The binder covered a patch of β-strands and adjoining loops on a DUF4286 family protein from Sphingobacteriaceae. The strands presented leucine, isoleucine, valine and phenylalanine, while the loops and a neighbouring helix supplied a polar border. All structures described here, and every gain, loss or lack of change, were estimated by computation rather than measured.

Target sequence: MFIYNITILIEESIEQEWLSWVKINFIQTVMETGFFQSYQMLQVTDSPNEGLTYCVQFRTNEISSLQSYQSLYAPQIESEQQLAFANQLVTFSSTMKIIDEQ

Starting minibinder, 69 residues: SELEGLTPAGRLAVAAFDQQFANVTDPAGKQIVEEVRQDLIRRLRKGELTANVTFDQAIDEAERRLANQ

Co-folded model of the target and the binder:
Amino acid sequence: MFIYNITILIEESIEQEWLSWVKINFIQTVMETGFFQSYQMLQVTDSPNEGLTYCVQFRTNEISSLQSYQSLYAPQIESEQQLAFANQLVTFSSTMKIIDEQ
Amino acid sequence: SELEGLTPAGRLAVAAFDQQFANVTDPAGKQIVEEVRQDLIRRLRKGELTANVTFDQAIDEAERRLANQ
């Protein structure tokens, strides 16, 4: 099982607008590509950073699905966040393998 | 402060950079991280690229130098 994790740091003032936007415009669009089976959205509650830190994690059984999403869709879908919230957020992604879970 | 005059995204970028390399404890690694951090701040102030692109490049440069030490 693999996770495509996107960490999003936002300034506090945009939180409610961004939460609405990310669910409707980002998560739904990524899920509609069909490359991921599920997602989870998390807030980091003990971040030492200025602003607020969120993670959106998309799960797939196949690393090839994650790699196809990154090559085919990620640049265009993920750029829309930068356009909508210019100068108000920073994002970075990581690819993870689930080693153990209960 | 060193972060005065940065955009909100610029300040977030520096904070994210610091968090990414907070576990680097050896003196040579710390020197690398500090040098790249100062370059990141300088580039964010110039604003020739977006804060996110500038941040991504700084992460890549720090990781490259740490791997080669």
């Amino acid at each position: 099982m693999f996770i495509y994790n996107i960490t999003i740091l936002i300034e506090e003032s945009i939180e409610q607008e961004w939460l609405s936007w990310v669910k409707i415009n980002f998560i739904q669009t990524v899920m509609e590509t069909g490359f991921f089976q599920s997602y989870q959205m998390l807030q980091v509650t003990d971040s030492p950073n200025e602003g607020l830190t969120y993670c959106v994690q998309f799960r797939t059984n196949e690393i090839s699905s994650l790699q196809s999403y990154q090559s085919l869709y990620a640049p265009q879908i993920e750029s829309e966040q930068q356009l909508a919230f210019a100068n108000q957020l920073v994002t970075f992604s990581s690819t993870m393998k689930i080693i153990d879970e209960q | 402060s060193e972060l005065e005059g940065l955009t909100p995204a610029g300040r977030l970028a520096v904070a994210a950079f610091d968090q990414q390399f907070a576990n680097v404890t050896d003196p040579a690694g710390k020197q690398i991280v500090e040098e790249v951090r100062q370059d990141l701040i300088r580039r964010l102030r110039k604003g020739e690229l977006t804060a996110n692109v500038t941040f991504d490049q700084a992460i890549d440069e720090a990781e490259r130098r740490l791997a080669n030490q």

In the starting design, the binder's helix 1 ran across target residues L9, I10 and E11 and reached the loop residues N49, E50 and N87. Its helix 3 met the target at Q82, N87 and the strand from V90 to F92. Each round made one mutation in the template, meaning the best design up to that point.

Round 1 introduced A9V near the start of helix 1, and by the model the variant was more likely to bind. Alanine had touched only target N87, with which it shared a backbone hydrogen bond. Valine lacked that bond but lay against target N87, Q88 and L89. Further along the helix, binder L12 gained contact with target E11, and binder A16 with target L9 and F92. The small branched side chain probably filled space beside the loop and helped seat the helix. A9V was carried forward.

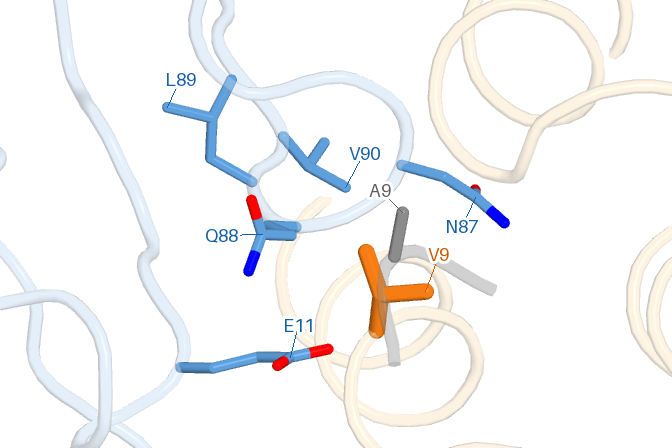
A9V, with the old side chain in gray, the new one in orange, and target residues including N87, Q88 and L89 in blue. Dashes in these pictures mark polar contacts in a single prediction; the text counts only contacts that most of the models share.

In round 2, A51L in helix 3 lowered the predicted likelihood of binding. Alanine had hydrogen-bonded through its backbone to target N87, whereas the leucine variant could not be placed on the target with confidence. A larger side chain may have hindered that close backbone approach. The template kept A51.

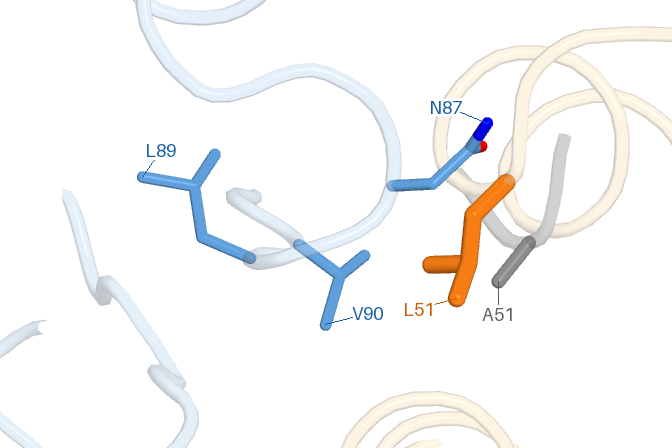
A51L beside target N87, L89 and V90.

L12Y, made in helix 1 in round 3, left the design far less likely to bind in the model. Leucine had rested on target L9, I10 and E11, where a strand runs into a loop. No reliable complex emerged with tyrosine, so it could only be inferred that the long, rigid ring did not fit there. The mutation was dropped.

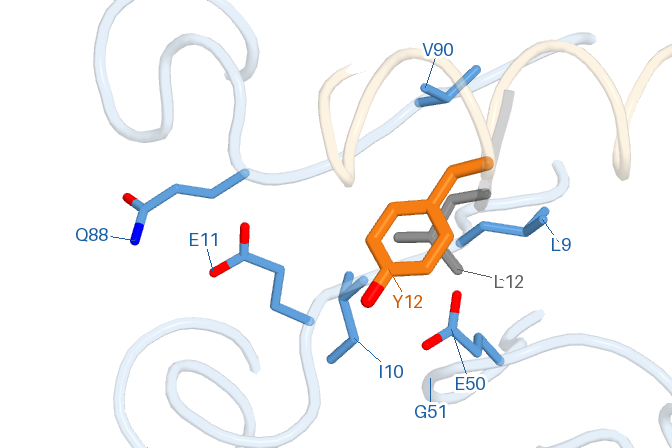
L12Y among target residues including L9, I10, E11 and V90.

Round 4 tested L12E, for which binding was computed to be far less likely. The leucine's contacts with target L9, I10 and E11 gave way to an uncertain binding arrangement. Burying a carboxylate against nonpolar surface is costly, and the nearby acidic target residue E50 may have added repulsion. Leucine stayed.

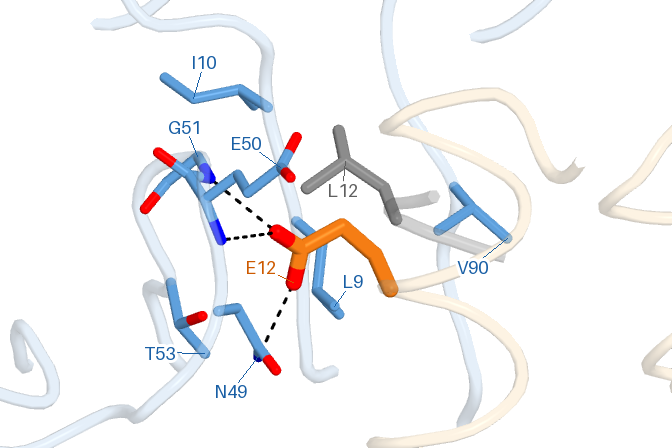
L12E with target L9, I10, N49 and E50 among its neighbours.

With N52I in round 5, a change in helix 3, the modelled chance of binding fell sharply. Asparagine had hydrogen-bonded to target Q82 and to the backbone of target T91, while lying against Q82 and V90. The isoleucine variant had no dependable docked structure. Its side chain cannot form hydrogen bonds, which plausibly made it a poor partner for these polar groups. The template was unchanged.

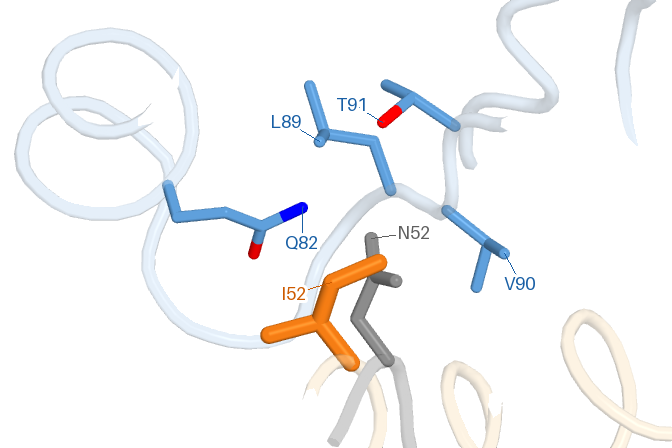
N52I facing target Q82, L89, V90 and T91.

Round 6 removed the same side chain through N52G, and this design too was far less likely to bind, by the model. Its position on the target was unresolved. Glycine offered nothing to replace the asparagine's bonds to target Q82 and T91, and its flexibility may also have loosened helix 3. It was not retained.

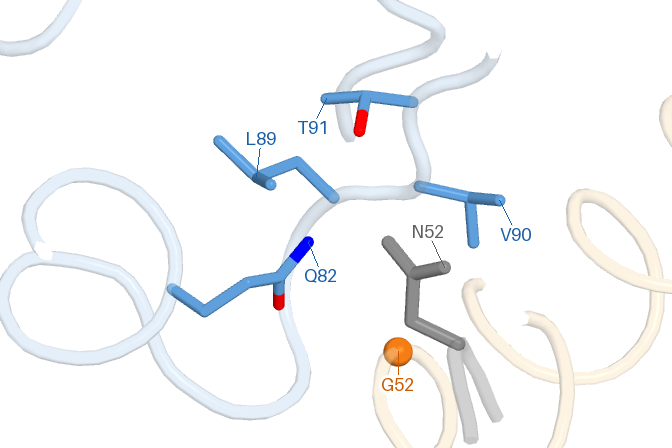
N52G and target residues Q82, L89, V90 and T91.

In round 7, T7D in the loop before helix 1 was predicted to make binding less likely. Threonine had touched target N87 in the starting design but had no consistent contact in the current template. Aspartate only grazed N87, and binder N52 lost its contact with target V90. The new charge found no evident partner, though the contacts did not explain the distant loss. Threonine remained.

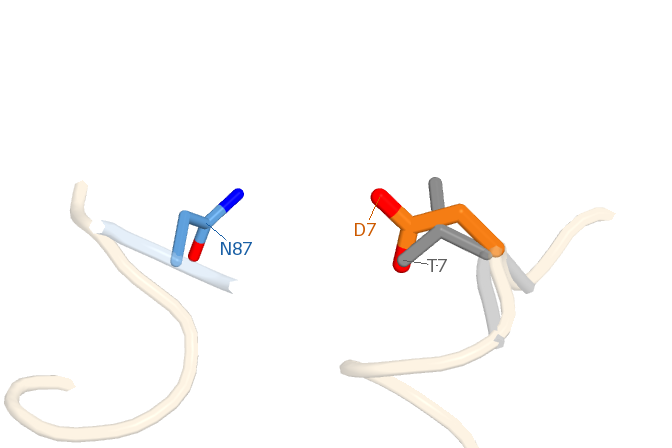
T7D next to target N87.

Round 8 examined L12V, which the model rated less likely to bind, though the drop was smaller than with tyrosine or glutamate. Again no trustworthy complex was obtained. Valine is nonpolar but shorter than leucine, and perhaps could not span target L9, I10 and E11. Together, the three substitutions suggested that both size and hydrophobicity mattered here, and binder L12 was kept.

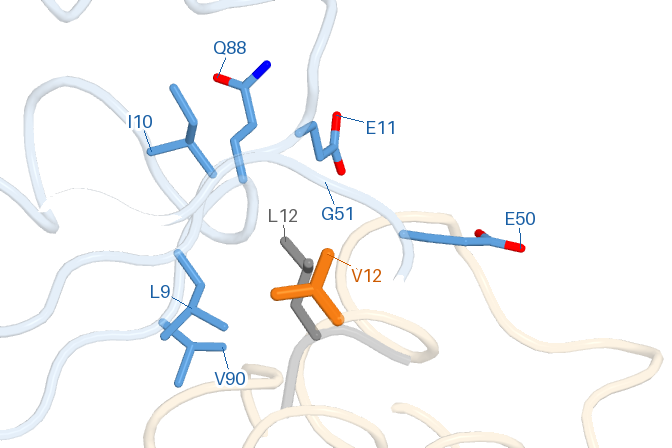
L12V with surrounding target residues, including L9, I10 and E11.

Q20R, further along helix 1, raised the computed likelihood of binding in round 9. Glutamine had scarcely reached target F92, whereas arginine lay against it, and binder Q19 gained contact with target L9. Arginine's long chain and flat, charged tip suit an aromatic ring, which may explain the gain. It came despite losses elsewhere: binder V9 left target L89, binder N52 left target V90, and binder A51 lost its backbone bond to target N87. The template now held A9V+Q20R.

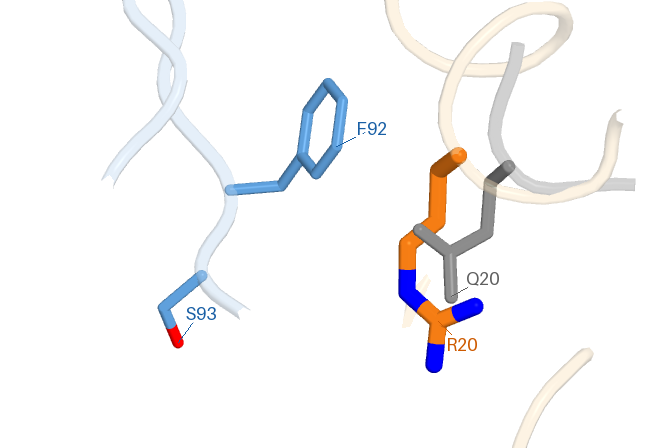
Q20R alongside target F92 and S93.

Round 10 changed the adjacent residue with Q19L, giving a design that the model found more likely to bind. Glutamine had contacted target L9 and F92 and hydrogen-bonded to target N49. Leucine gave up the bond and kept the nonpolar contacts. A hydrocarbon side chain on this hydrophobic patch was apparently worth more than a polar link to the loop. The template became A9V+Q19L+Q20R.

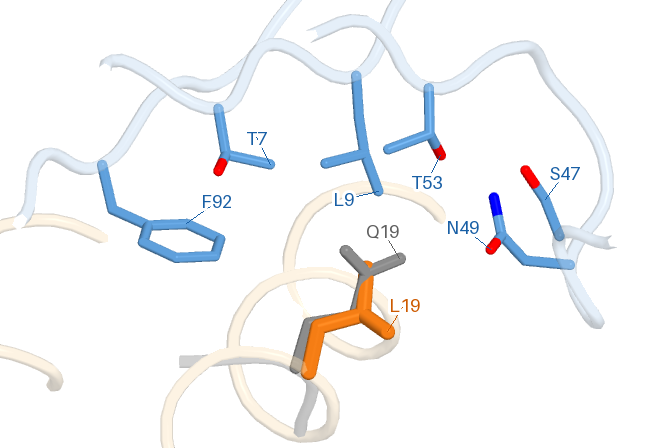
Q19L near target residues including L9, N49 and F92.

After N52S in round 11, the design was about as likely to bind as the template, by the model. In this template the asparagine merely rested against target Q82, without its earlier hydrogen bonds. Serine kept that contact and added a hydrogen bond to Q82. A small polar residue thus seemed tolerable, but it brought no clear benefit and was not adopted.

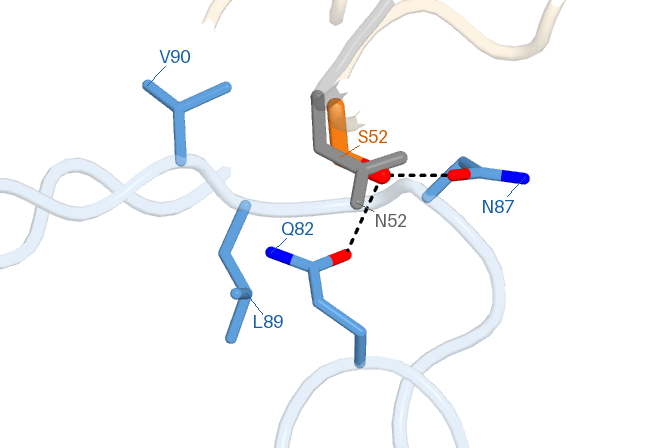
N52S with target Q82, N87, L89 and V90.

Round 12 placed A51P in helix 3 and left the predicted chance of binding essentially level. Alanine and proline each only brushed target N87. Proline often disrupts helices, but its compact ring appeared to be accommodated where leucine, in an earlier template, had not been. Alanine was retained.

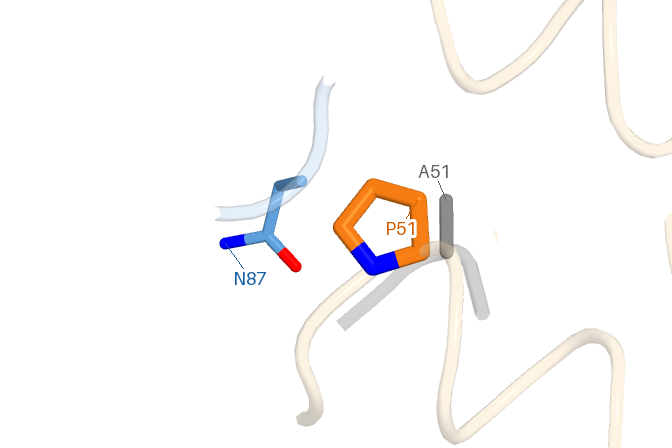
A51P beside target N87.

R43K, in helix 2, made no appreciable difference to the modelled likelihood of binding in round 13. Neither arginine nor lysine had a lasting contact with the target. The result was consistent with an exchange that preserved charge away from the interface, and the template kept R43.

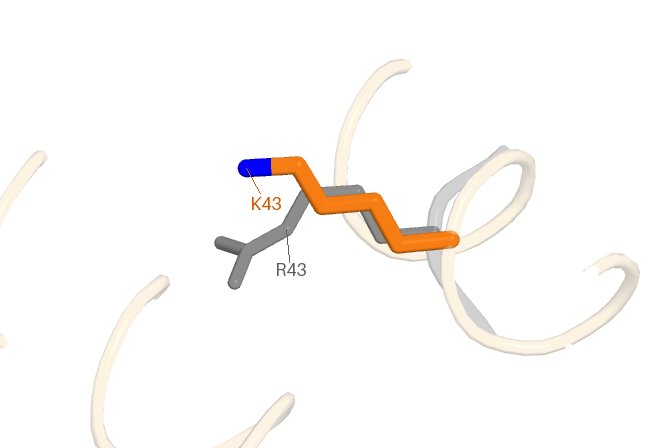
R43K, with no target residue close enough to be drawn.

Round 14 tried N52E, and binding was computed to be about as likely as before. Like asparagine, glutamate leaned on target Q82, and it also formed a hydrogen bond to the backbone of target N87. The cost of partly shielding a charge from water may have offset that bond. The mutation was set aside.

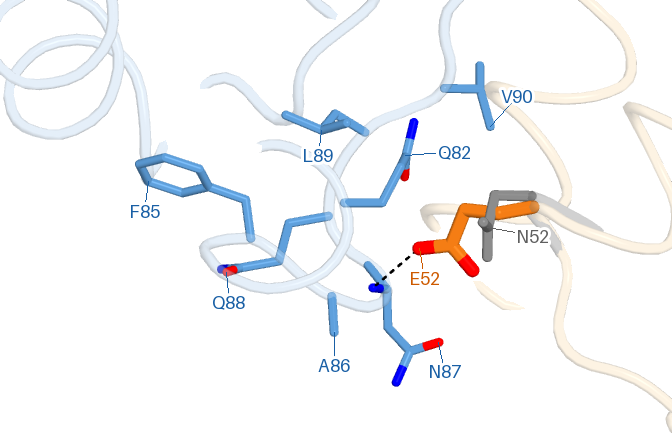
N52E amid target residues including Q82, N87 and V90.

In round 15, N52T was neither more nor less likely to bind to any clear degree, according to the model. Threonine behaved like serine, preserving the contact with target Q82 and adding a hydrogen bond to it. Bonding to Q82 alone again appeared insufficient for a gain, so asparagine stayed.

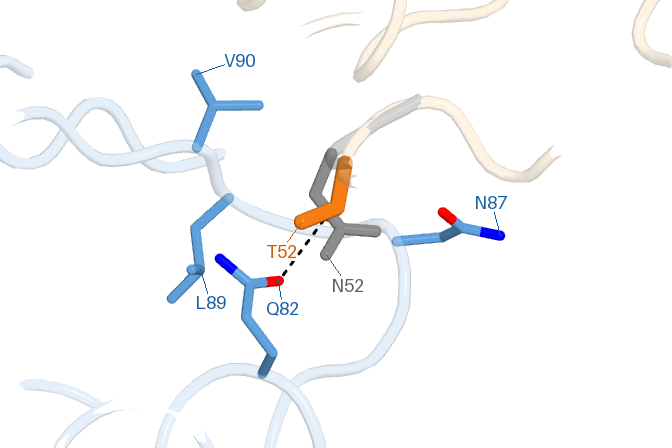
N52T opposite target Q82, N87, L89 and V90.

Round 16 introduced N52Q, and the model judged the design more likely to bind. Where asparagine had only touched target Q82, glutamine contacted both Q82 and V90 and hydrogen-bonded to Q82 and the backbone of T91. These were the interactions that asparagine had made in the starting design. The extra methylene presumably let a neutral amide reach the target strand again in the altered template. N52Q joined the retained mutations.

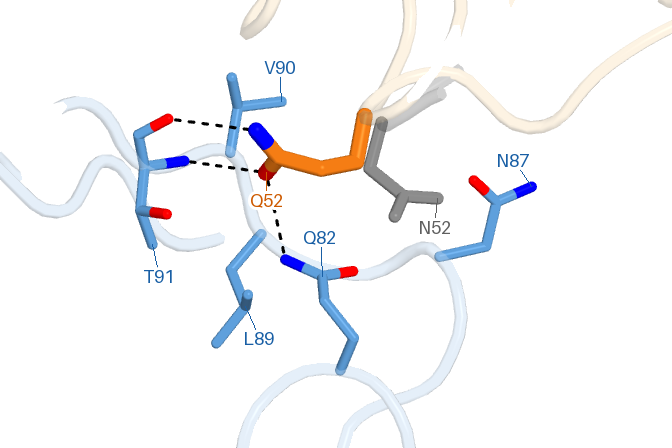
N52Q with target Q82, N87, L89, V90 and T91.

V9L in round 17 made binding far less likely in the prediction. At this helix 1 position, leucine touched the same target residues as valine, namely N87, Q88 and L89, so the contacts did not account for the large drop. One possibility was that the longer side chain fitted this close approach only with strain. Valine was kept.

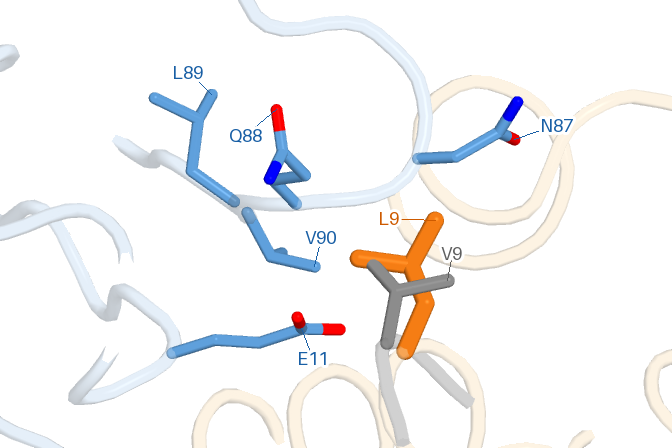
V9L against target residues including N87, Q88 and L89.

Round 18 tested V9E, which greatly reduced the modelled likelihood of binding. Glutamate held on to target N87 but lost the valine's contacts with target Q88 and L89. A long, charged side chain probably could not settle against this stretch as a compact nonpolar one did. The template again kept valine.

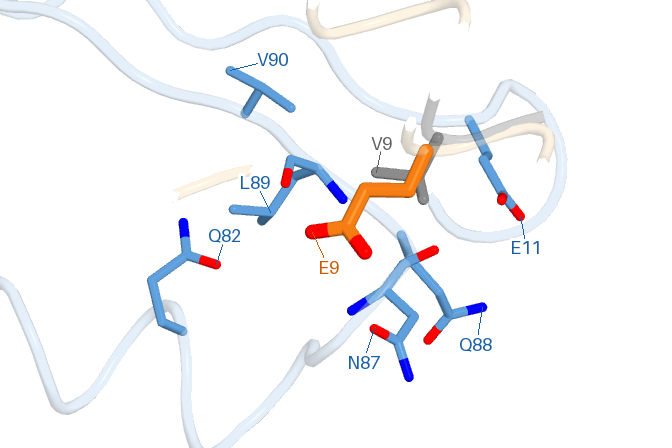
V9E near target residues including E11, N87, Q88 and L89.

In round 19, A16W in the middle of helix 1 produced a design far less likely to bind, by the model. Alanine had sat against target L9 and F92. Tryptophan kept both contacts and reached target T7 as well, but binder R20 lost its hold on target F92. The bulky ring may have displaced the arginine or propped the helix away from the strands. The mutation was discarded.

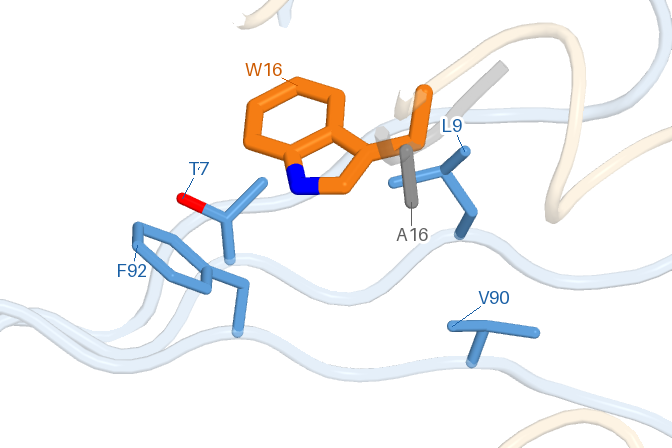
A16W over target T7, L9, V90 and F92.

The best design overall was the template from round 16, A9V+Q19L+Q20R+N52Q. By the model it was far more likely to bind than the starting design, and its interface was predicted with confidence.

Final sequence: SELEGLTPVGRLAVAAFDLRFANVTDPAGKQIVEEVRQDLIRRLRKGELTAQVTFDQAIDEAERRLANQ

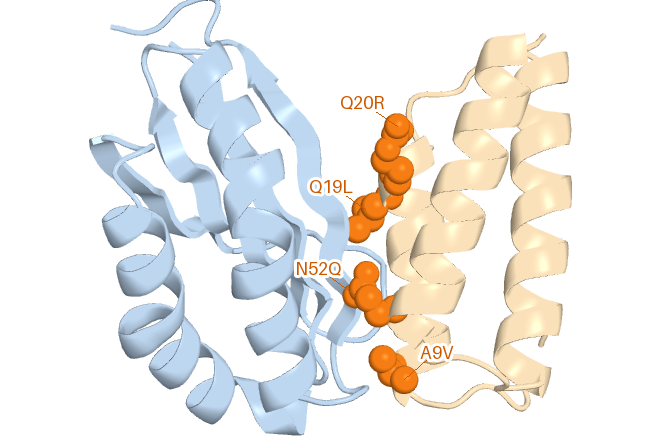
The whole final complex, with the target in pale blue, the binder in pale orange, and side chains that differ from the start as orange spheres.

Against this target, the predictions favored a helix 1 face of closely sized nonpolar side chains. Valine at binder position 9 fitted target N87, Q88 and L89, and leucine at 12 covered target L9, I10 and E11. Alanine at 16 sat close over target L9 and F92, with leucine at 19 also on target L9. At the end of this face, arginine was preferred to glutamine at position 20, against target F92. On helix 3, position 52 did best with glutamine, a neutral polar side chain long enough to link target Q82 with the T91 backbone, while a compact residue suited position 51 beside target N87. The final interface also included a salt bridge from binder R11 to target E50, binder A15 against target N49, and binder F55 against target V90 and F92, although these positions were never varied. The predictions disfavored longer or bulkier side chains at binder positions 9 and 16, leucine at 51, tyrosine or valine at 12, acidic residues at 7, 9 and 12, and the loss of a hydrogen-bonding side chain at 52.